# A minibinder against a BrnT family toxin

The starting design is an 80-residue helical minibinder that lays its second helix across a BrnT family toxin from Candidatus Roizmanbacteria.

Target: MKRLIWDDINREHIKKHGVRVKEVNEAYLNKKLVSLSYLRRIKILGTTNKGRLLAIIISQNYCVVTARDMSRKERTKYYEKFKTD

Starting binder: SEIMEKLEKKLVKLVKKNYGKLKKKLKKISKKKFDHLFDIAMEEAEFIYEKKAGKGPEDEIIDEVADKAMDMLEDMISAQ

In silico complex, binder last:
Amino acid sequence: MKRLIWDDINREHIKKHGVRVKEVNEAYLNKKLVSLSYLRRIKILGTTNKGRLLAIIISQNYCVVTARDMSRKERTKYYEKFKTD
Amino acid sequence: SEIMEKLEKKLVKLVKKNYGKLKKKLKKISKKKFDHLFDIAMEEAEFIYEKKAGKGPEDEIIDEVADKAMDMLEDMISAQ
């Protein structure tokens, strides 16, 4: 499994969403849903070890673009996946 | 998406419009770093747009979101 790429830019940026690198790495390891975003970026929906629901957007080279709490639409899609699986 | 492509085109146009103001700072950062900052601004624009979609005229929302993305991009460029 490829590791997420962190730099000073993305580490600082996710703080504005109140998200820590540890939480992003946990949600990535626990990921349940992966989809393509626009311009071929990858959106990952996953849960931290403490149950926080995160959306993680990465480049195709696994560099973190942003990470934040799931939107309502993303949570709906995430729960629908669990219902059908 | 068509909306995200429209937003991206507007953000590119805003960067060009503000280039004179940003030129000195932009010359200090690599294309790779700029592309990274631009990607961040676009993903945040998508998130902002999703909160505003359907709550008013589409073109006004797109313009507002593009302006917010430009502000964010300028802030990140200035912090480098």

That helix meets target Ile9, His13 and His17, in helices, and Arg41, Ile57, Val65, Thr66 and Arg68, in strands. The binder's first helix reaches target Tyr38. All structures and outcomes here are computed, and none has been tested experimentally.

Each variant mutates the reference, the best design so far, and is compared with it. Mutated residues are always the binder's.

## The histidines, Arg68 and Ile9

Ser1 grazes target Tyr38, while Glu44 hydrogen-bonds to target His13, His17 and Thr66. Is the binder expected to be worse with asparagine in place of Ser1 and tryptophan in place of Glu44?

Prediction: Yes, far worse, with no reliable placement on the target. Tryptophan probably crowds a polar site, though neither mutation is isolated.

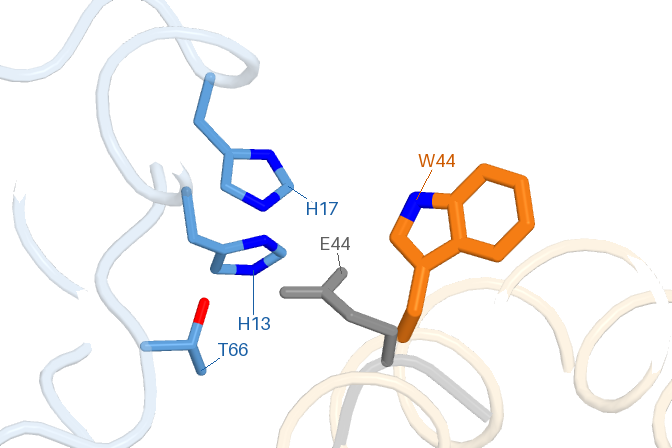
Tryptophan in place of Glu44 near target His13, His17 and Thr66, with the old side chain gray, the new one orange and target residues blue. These views use one predicted model apiece and draw its polar contacts as dashes; the text goes by what most predictions agree on, which may be fewer bonds.

Phe47 rests against target Arg68. Would aspartate in its place strengthen the modelled grip?

Prediction: No, it weakens it greatly, leaving the pose uncertain. Despite its complementary charge, aspartate probably cannot replace a broad ring lying against arginine.

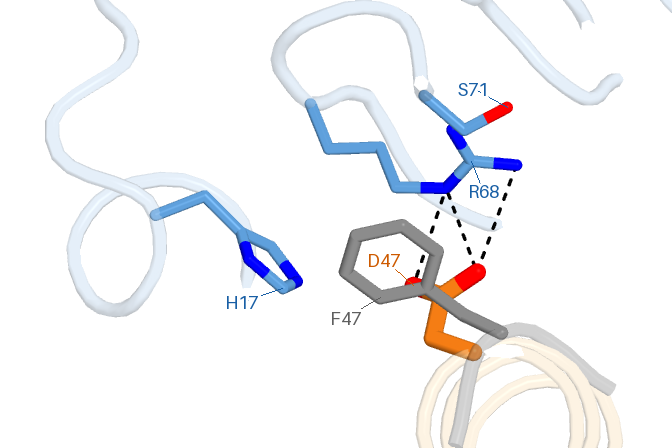
Aspartate in place of Phe47, with target His17, Arg68 and Ser71.

Leu37 touches target Ile9. Does alanine in its place undermine predicted binding?

Prediction: Yes, it does. Alanine seems too short to reach Ile9. Binder Glu43 also stops nestling against target Arg41, though it gains a hydrogen bond to target Ser37.

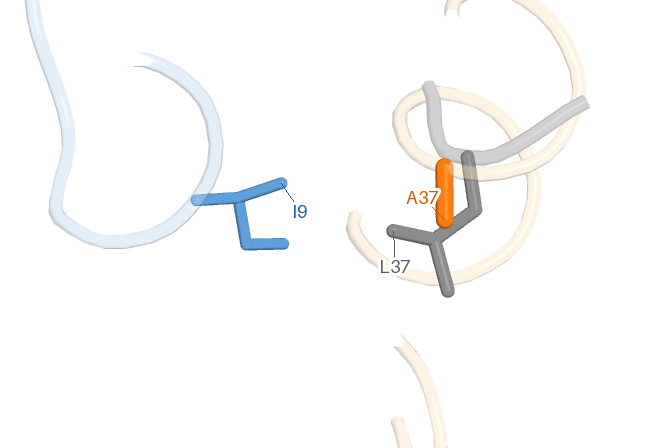
Alanine in place of Leu37, with target Ile9.

Glu44 meets the target histidines, and Phe47 target Arg68. With lysine in place of Glu44 and arginine in place of Phe47, should the variant bind worse?

Prediction: Yes, far worse, without a dependable pose. Lysine cannot accept hydrogen bonds as glutamate does, and arginine may repel Arg68.

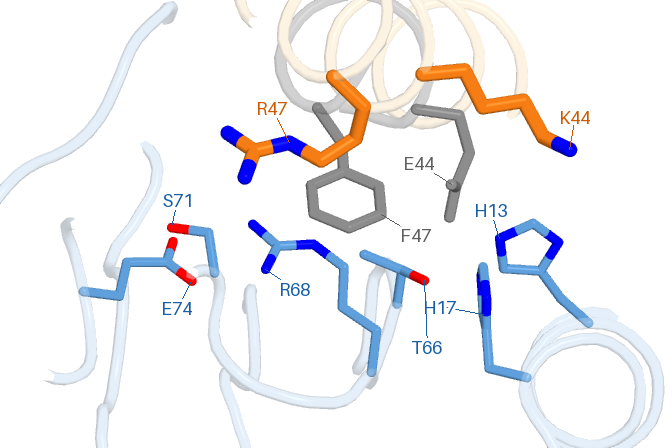
Lysine in place of Glu44 and arginine in place of Phe47, with target His13, His17, Thr66, Arg68, Ser71 and Glu74.

Met72, in the third helix, brushes target Lys16. Do alanine in its place and glycine in place of the hydrogen-bonding Glu44 make a stronger predicted binder?

Prediction: No, a far weaker one, with no settled position. Glycine removes the side-chain hydrogen bonds and may loosen the helix.

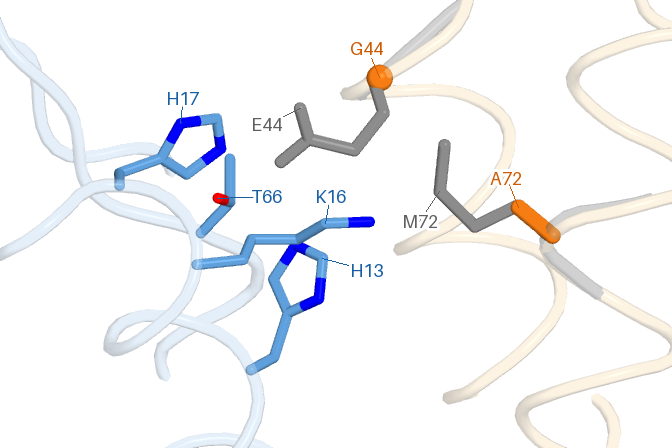
Glycine in place of Glu44 and alanine in place of Met72, overlaid on the earlier design's pose, with target His13, Lys16, His17 and Thr66.

Gln80 touches target Ile9. Is the binder expected to be worse with asparagine in its place and glutamine in place of Glu44, beside the histidines?

Prediction: Yes, far worse, and its placement is unresolved. Glutamine keeps glutamate's shape, so the charge may matter, but the shortened terminal residue could contribute.

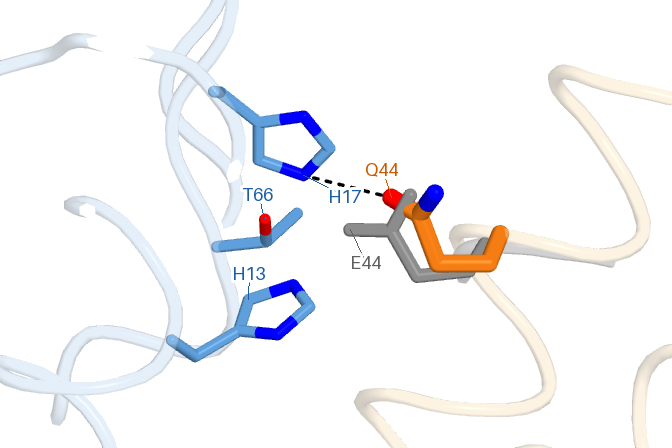
Glutamine in place of Glu44, with target His13, His17 and Thr66.

## Around Arg41 and Tyr38

Glu43 forms a salt bridge with target Arg41 and lies against Ile57 and Val65. Would glutamine in its place strengthen the modelled grip?

Prediction: No, binding stays roughly where it was, and the reference stands. Glutamine keeps the nonpolar contacts and hydrogen-bonds to target Ser37 and the Tyr38 backbone, perhaps offsetting the lost bridge.

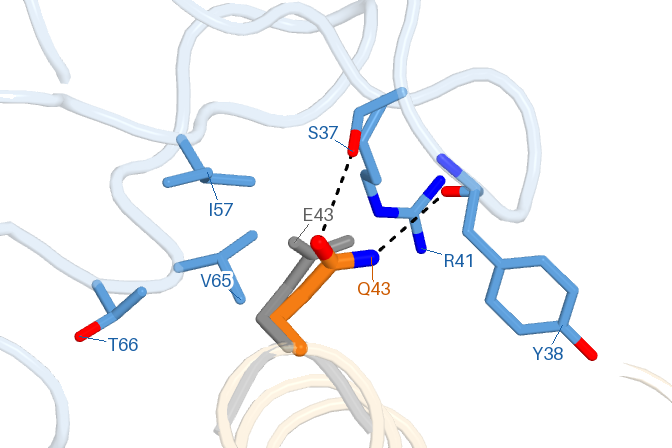
Glutamine in place of Glu43, with target Ser37, Tyr38, Arg41, Ile57, Val65 and Thr66.

Met42 leans on target Tyr38, while Ile48 has no lasting target contact. Do phenylalanine in place of Met42 and leucine in place of Ile48 undermine predicted binding?

Prediction: No, they improve it, and both enter the reference. The ring touches target Tyr38, Leu39 and Arg41, while Leu48 stays off the target. Binder Met72 now meets target His13, although Glu44 loses its bond to Thr66. Broader contact or leucine's preference for helices could explain the gain.

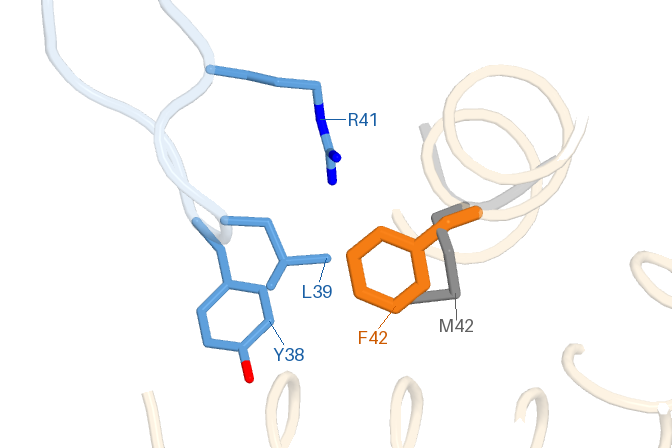
Phenylalanine in place of Met42, with target Tyr38, Leu39 and Arg41.

Leu37 touches target Ile9, and Phe42 spans target Tyr38, Leu39 and Arg41. With methionine in place of each, should the variant bind worse?

Prediction: No, it should bind better, and it becomes the reference. Met37 keeps the Ile9 contact, the restored Met42 only skims Tyr38 and Arg41, and Glu44 regains its bond to target Thr66. The ring appears dispensable, though neither mutation can be credited alone.

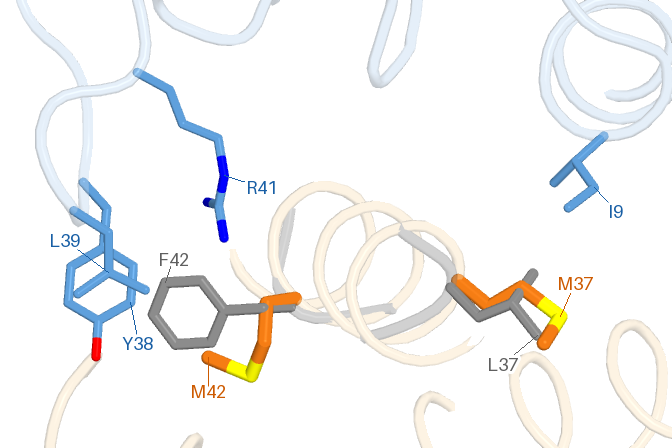
Methionine in place of both Phe42 and Leu37, with target Ile9, Tyr38, Leu39 and Arg41.

## The first helix and the central face

Met4 touches target Tyr38 and hydrogen-bonds to it through backbone, while Ile40 sits against target His13 and Val65. Do tyrosine in place of Met4 and valine in place of Ile40 make a stronger predicted binder?

Prediction: No, a far weaker one. Tyr4 touches target Tyr38 and Leu39 without the hydrogen bond, and Val40 keeps isoleucine's partners. Valine may fill the space less well, or tyrosine may be too bulky.

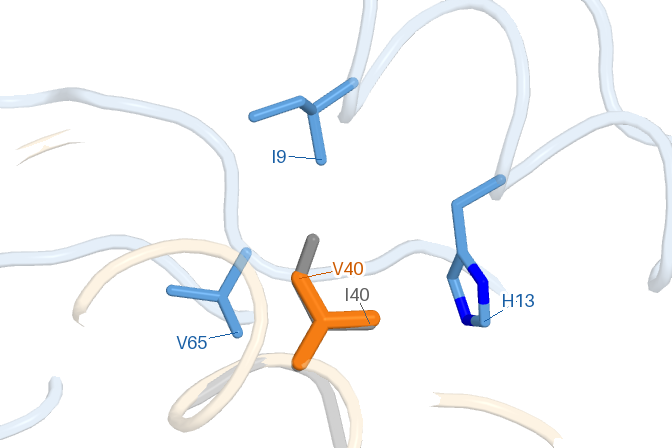
Valine in place of Ile40, with target Ile9, His13 and Val65.

Glu5 brushes target Tyr38, and Phe47 covers target Arg68. Is the binder expected to be worse with lysine in place of Glu5 and glutamate in place of Phe47?

Prediction: Yes, far worse. Yet Lys5 makes a backbone hydrogen bond with Tyr38, and Glu47 forms a salt bridge with Arg68. An exposed charge pair may be worth less than the ring.

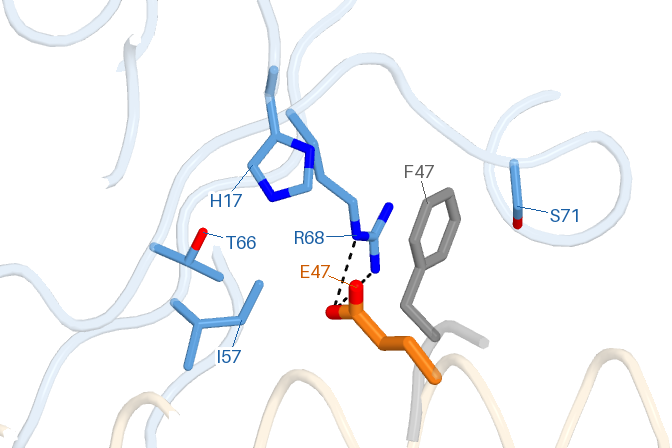
Glutamate in place of Phe47, with target His17, Ile57, Thr66, Arg68 and Ser71.

Glu8 hydrogen-bonds to target Tyr38. Would isoleucine in its place, with aspartate in place of Phe47 at target Arg68, strengthen the modelled grip?

Prediction: No, it weakens it greatly. Ile8 only skims target Tyr38 and Leu39. Asp47 pairs with Arg68, but again a salt bridge seems a poor substitute for the ring.

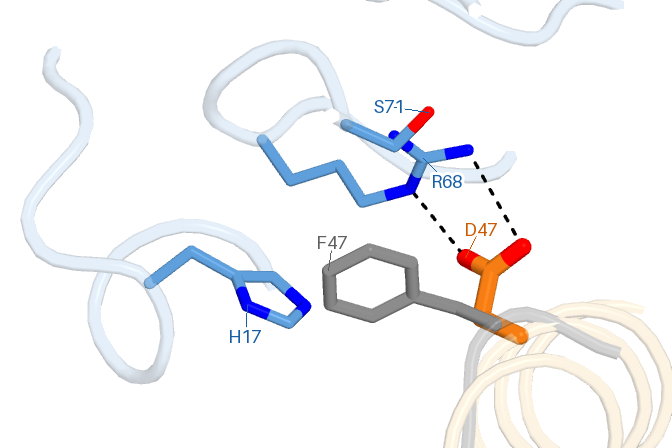
Aspartate in place of Phe47, with target His17, Arg68 and Ser71.

Glu8 bonds to target Tyr38, and Ile40 meets target His13 and Val65. Do alanine in place of Glu8 and methionine in place of Ile40 undermine predicted binding?

Prediction: Yes, severely, and no trustworthy pose emerges. Flexible methionine may fit less snugly than isoleucine, though the loss of Glu8's hydrogen bond could also matter.

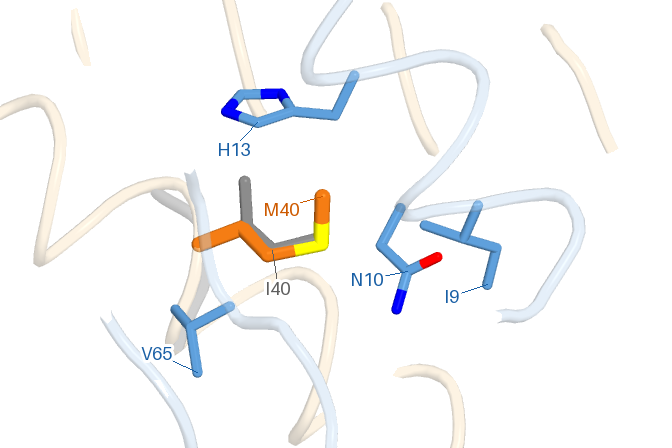
Methionine in place of Ile40, with target Ile9, Asn10, His13 and Val65.

Met4 has both close contact and a backbone hydrogen bond with target Tyr38. With valine in its place, should the variant bind worse?

Prediction: No, it should bind better, and Val4 joins the reference. It touches Tyr38 without the hydrogen bond, and binder Glu46 gains a salt bridge to target Arg41. A compact side chain may let the helices settle more favorably.

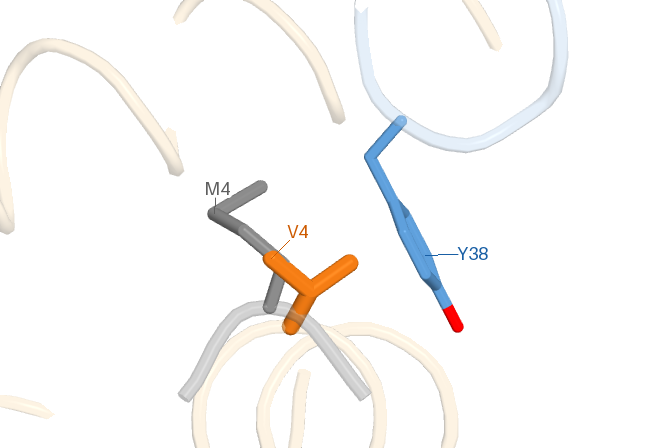
Valine in place of Met4, with target Tyr38.

## Along the second helix

Glu43 pairs with target Arg41 and touches Ile57 and Val65. In the current reference, does glutamine in its place make a stronger predicted binder?

Prediction: No, a far weaker one. The nonpolar contacts remain, but both Glu43's and Glu46's bridges to Arg41 disappear. The hydrogen bonds glutamine made earlier are absent, which may explain why the same mutation now costs so much.

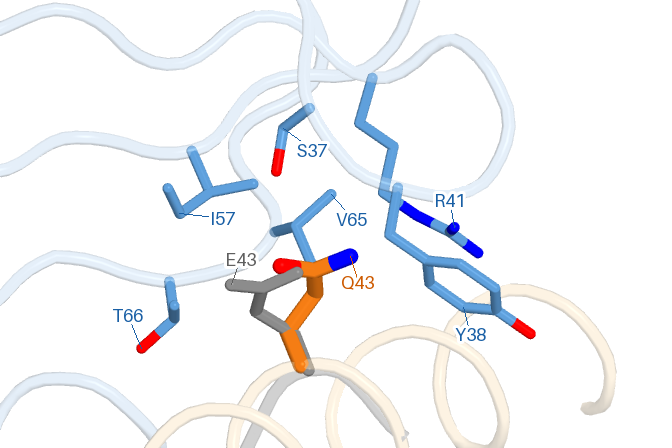
Glutamine in place of Glu43, with target Ser37, Tyr38, Arg41, Ile57, Val65 and Thr66.

Ile40 touches target His13 and Val65, and Phe47 target Arg68. Is the binder expected to be worse with aspartate in place of Ile40 and glycine in place of Phe47?

Prediction: Yes, far worse, with its position in doubt. Putting a charge against Val65 and removing the ring are both plausible causes.

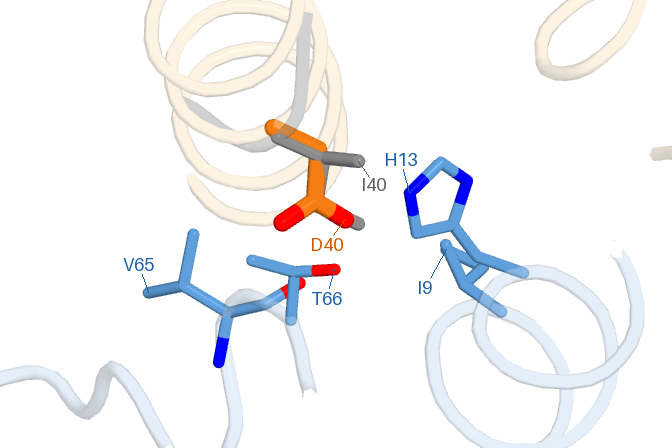
Aspartate in place of Ile40, overlaid on the earlier design's pose, with target Ile9, His13, Val65 and Thr66.

Glu44 bonds to target His13, His17 and Thr66, and Glu46 pairs with target Arg41. Would tyrosine in place of Glu44 and lysine in place of Glu46 strengthen the modelled grip?

Prediction: No, they weaken it greatly, and no clear pose remains. Tyrosine probably cannot reproduce glutamate's hydrogen bonds, and lysine may repel Arg41.

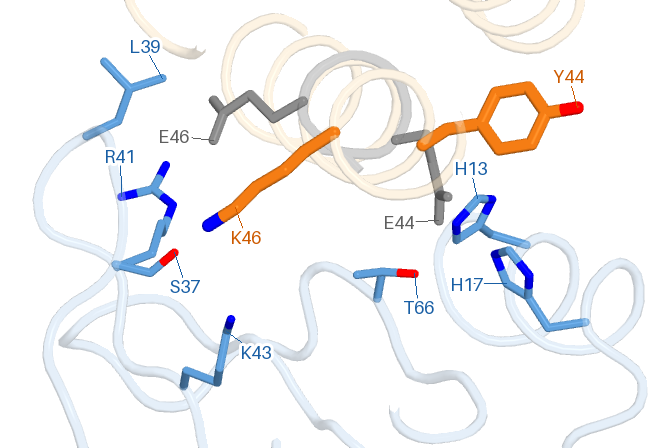
Tyrosine in place of Glu44 and lysine in place of Glu46, with target His13, His17, Ser37, Leu39, Arg41, Lys43 and Thr66.

Glu46 pairs with target Arg41, while Glu50 now has no persistent target partner. Do phenylalanine in place of Glu46 and lysine in place of Glu50 undermine predicted binding?

Prediction: Yes, severely. Phe46 rests on target Tyr38 and Lys50 grazes it, but the salt bridge is gone. Losing negative charge near a basic surface is a likely cost.

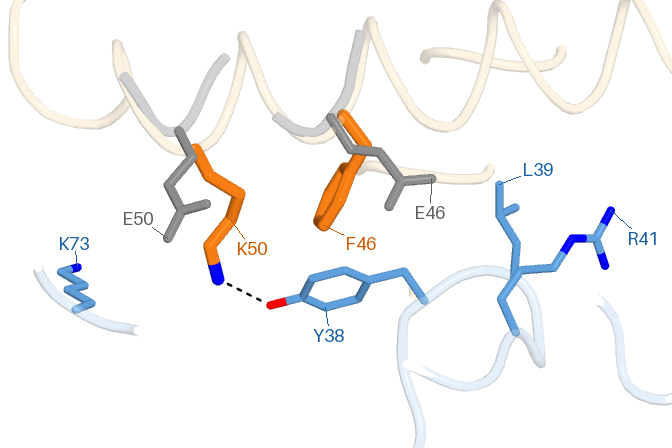
Phenylalanine in place of Glu46 and lysine in place of Glu50, with target Tyr38, Leu39, Arg41 and Lys73.

Glu43 bridges to target Arg41, and Phe47 lies on target Arg68. With lysine in place of Glu43 and glutamate in place of Phe47, should the variant bind worse?

Prediction: Yes, far worse, with no convincing placement. Likely repulsion from Arg41 comes on top of losing the ring.

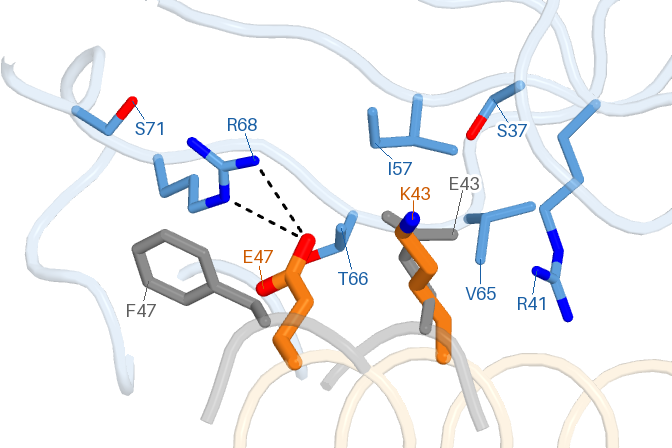
Lysine in place of Glu43 and glutamate in place of Phe47, with target Ser37, Arg41, Ile57, Val65, Thr66, Arg68 and Ser71.

## The whole interface

The best design has valine in place of Met4, methionine in place of Leu37 and leucine in place of Ile48. It is predicted to bind far better than the start, through a confidently modelled interface.

Final binder: SEIVEKLEKKLVKLVKKNYGKLKKKLKKISKKKFDHMFDIAMEEAEFLYEKKAGKGPEDEIIDEVADKAMDMLEDMISAQ

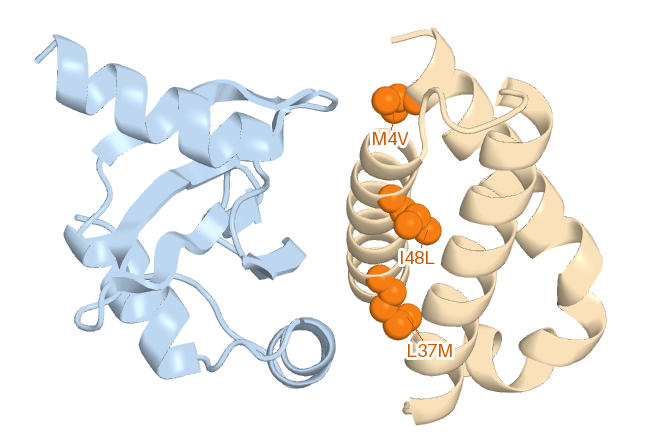
The final complex, with the target pale blue, the binder pale orange and side chains that differ from the start as orange spheres.

The predictions favor a second helix that presents Glu44 to target His13, His17 and Thr66, and acidic residues at binder positions 39, 43 and 46 to target Arg41. They favor isoleucine at 40 against target His13 and Val65, an aromatic ring at 47 against target Arg68, a long nonpolar side chain at 37 against target Ile9, and compact valine at 4 against target Tyr38.

They disfavor shrinking position 37 to alanine, trading the ring at 47 for a charge, and neutralizing or reversing the acids at 43 and 46, although glutamine at 43 is tolerated in the starting design. Replacing Ile40 or Glu44 also looks best avoided, with the caution that each is only ever mutated alongside another residue.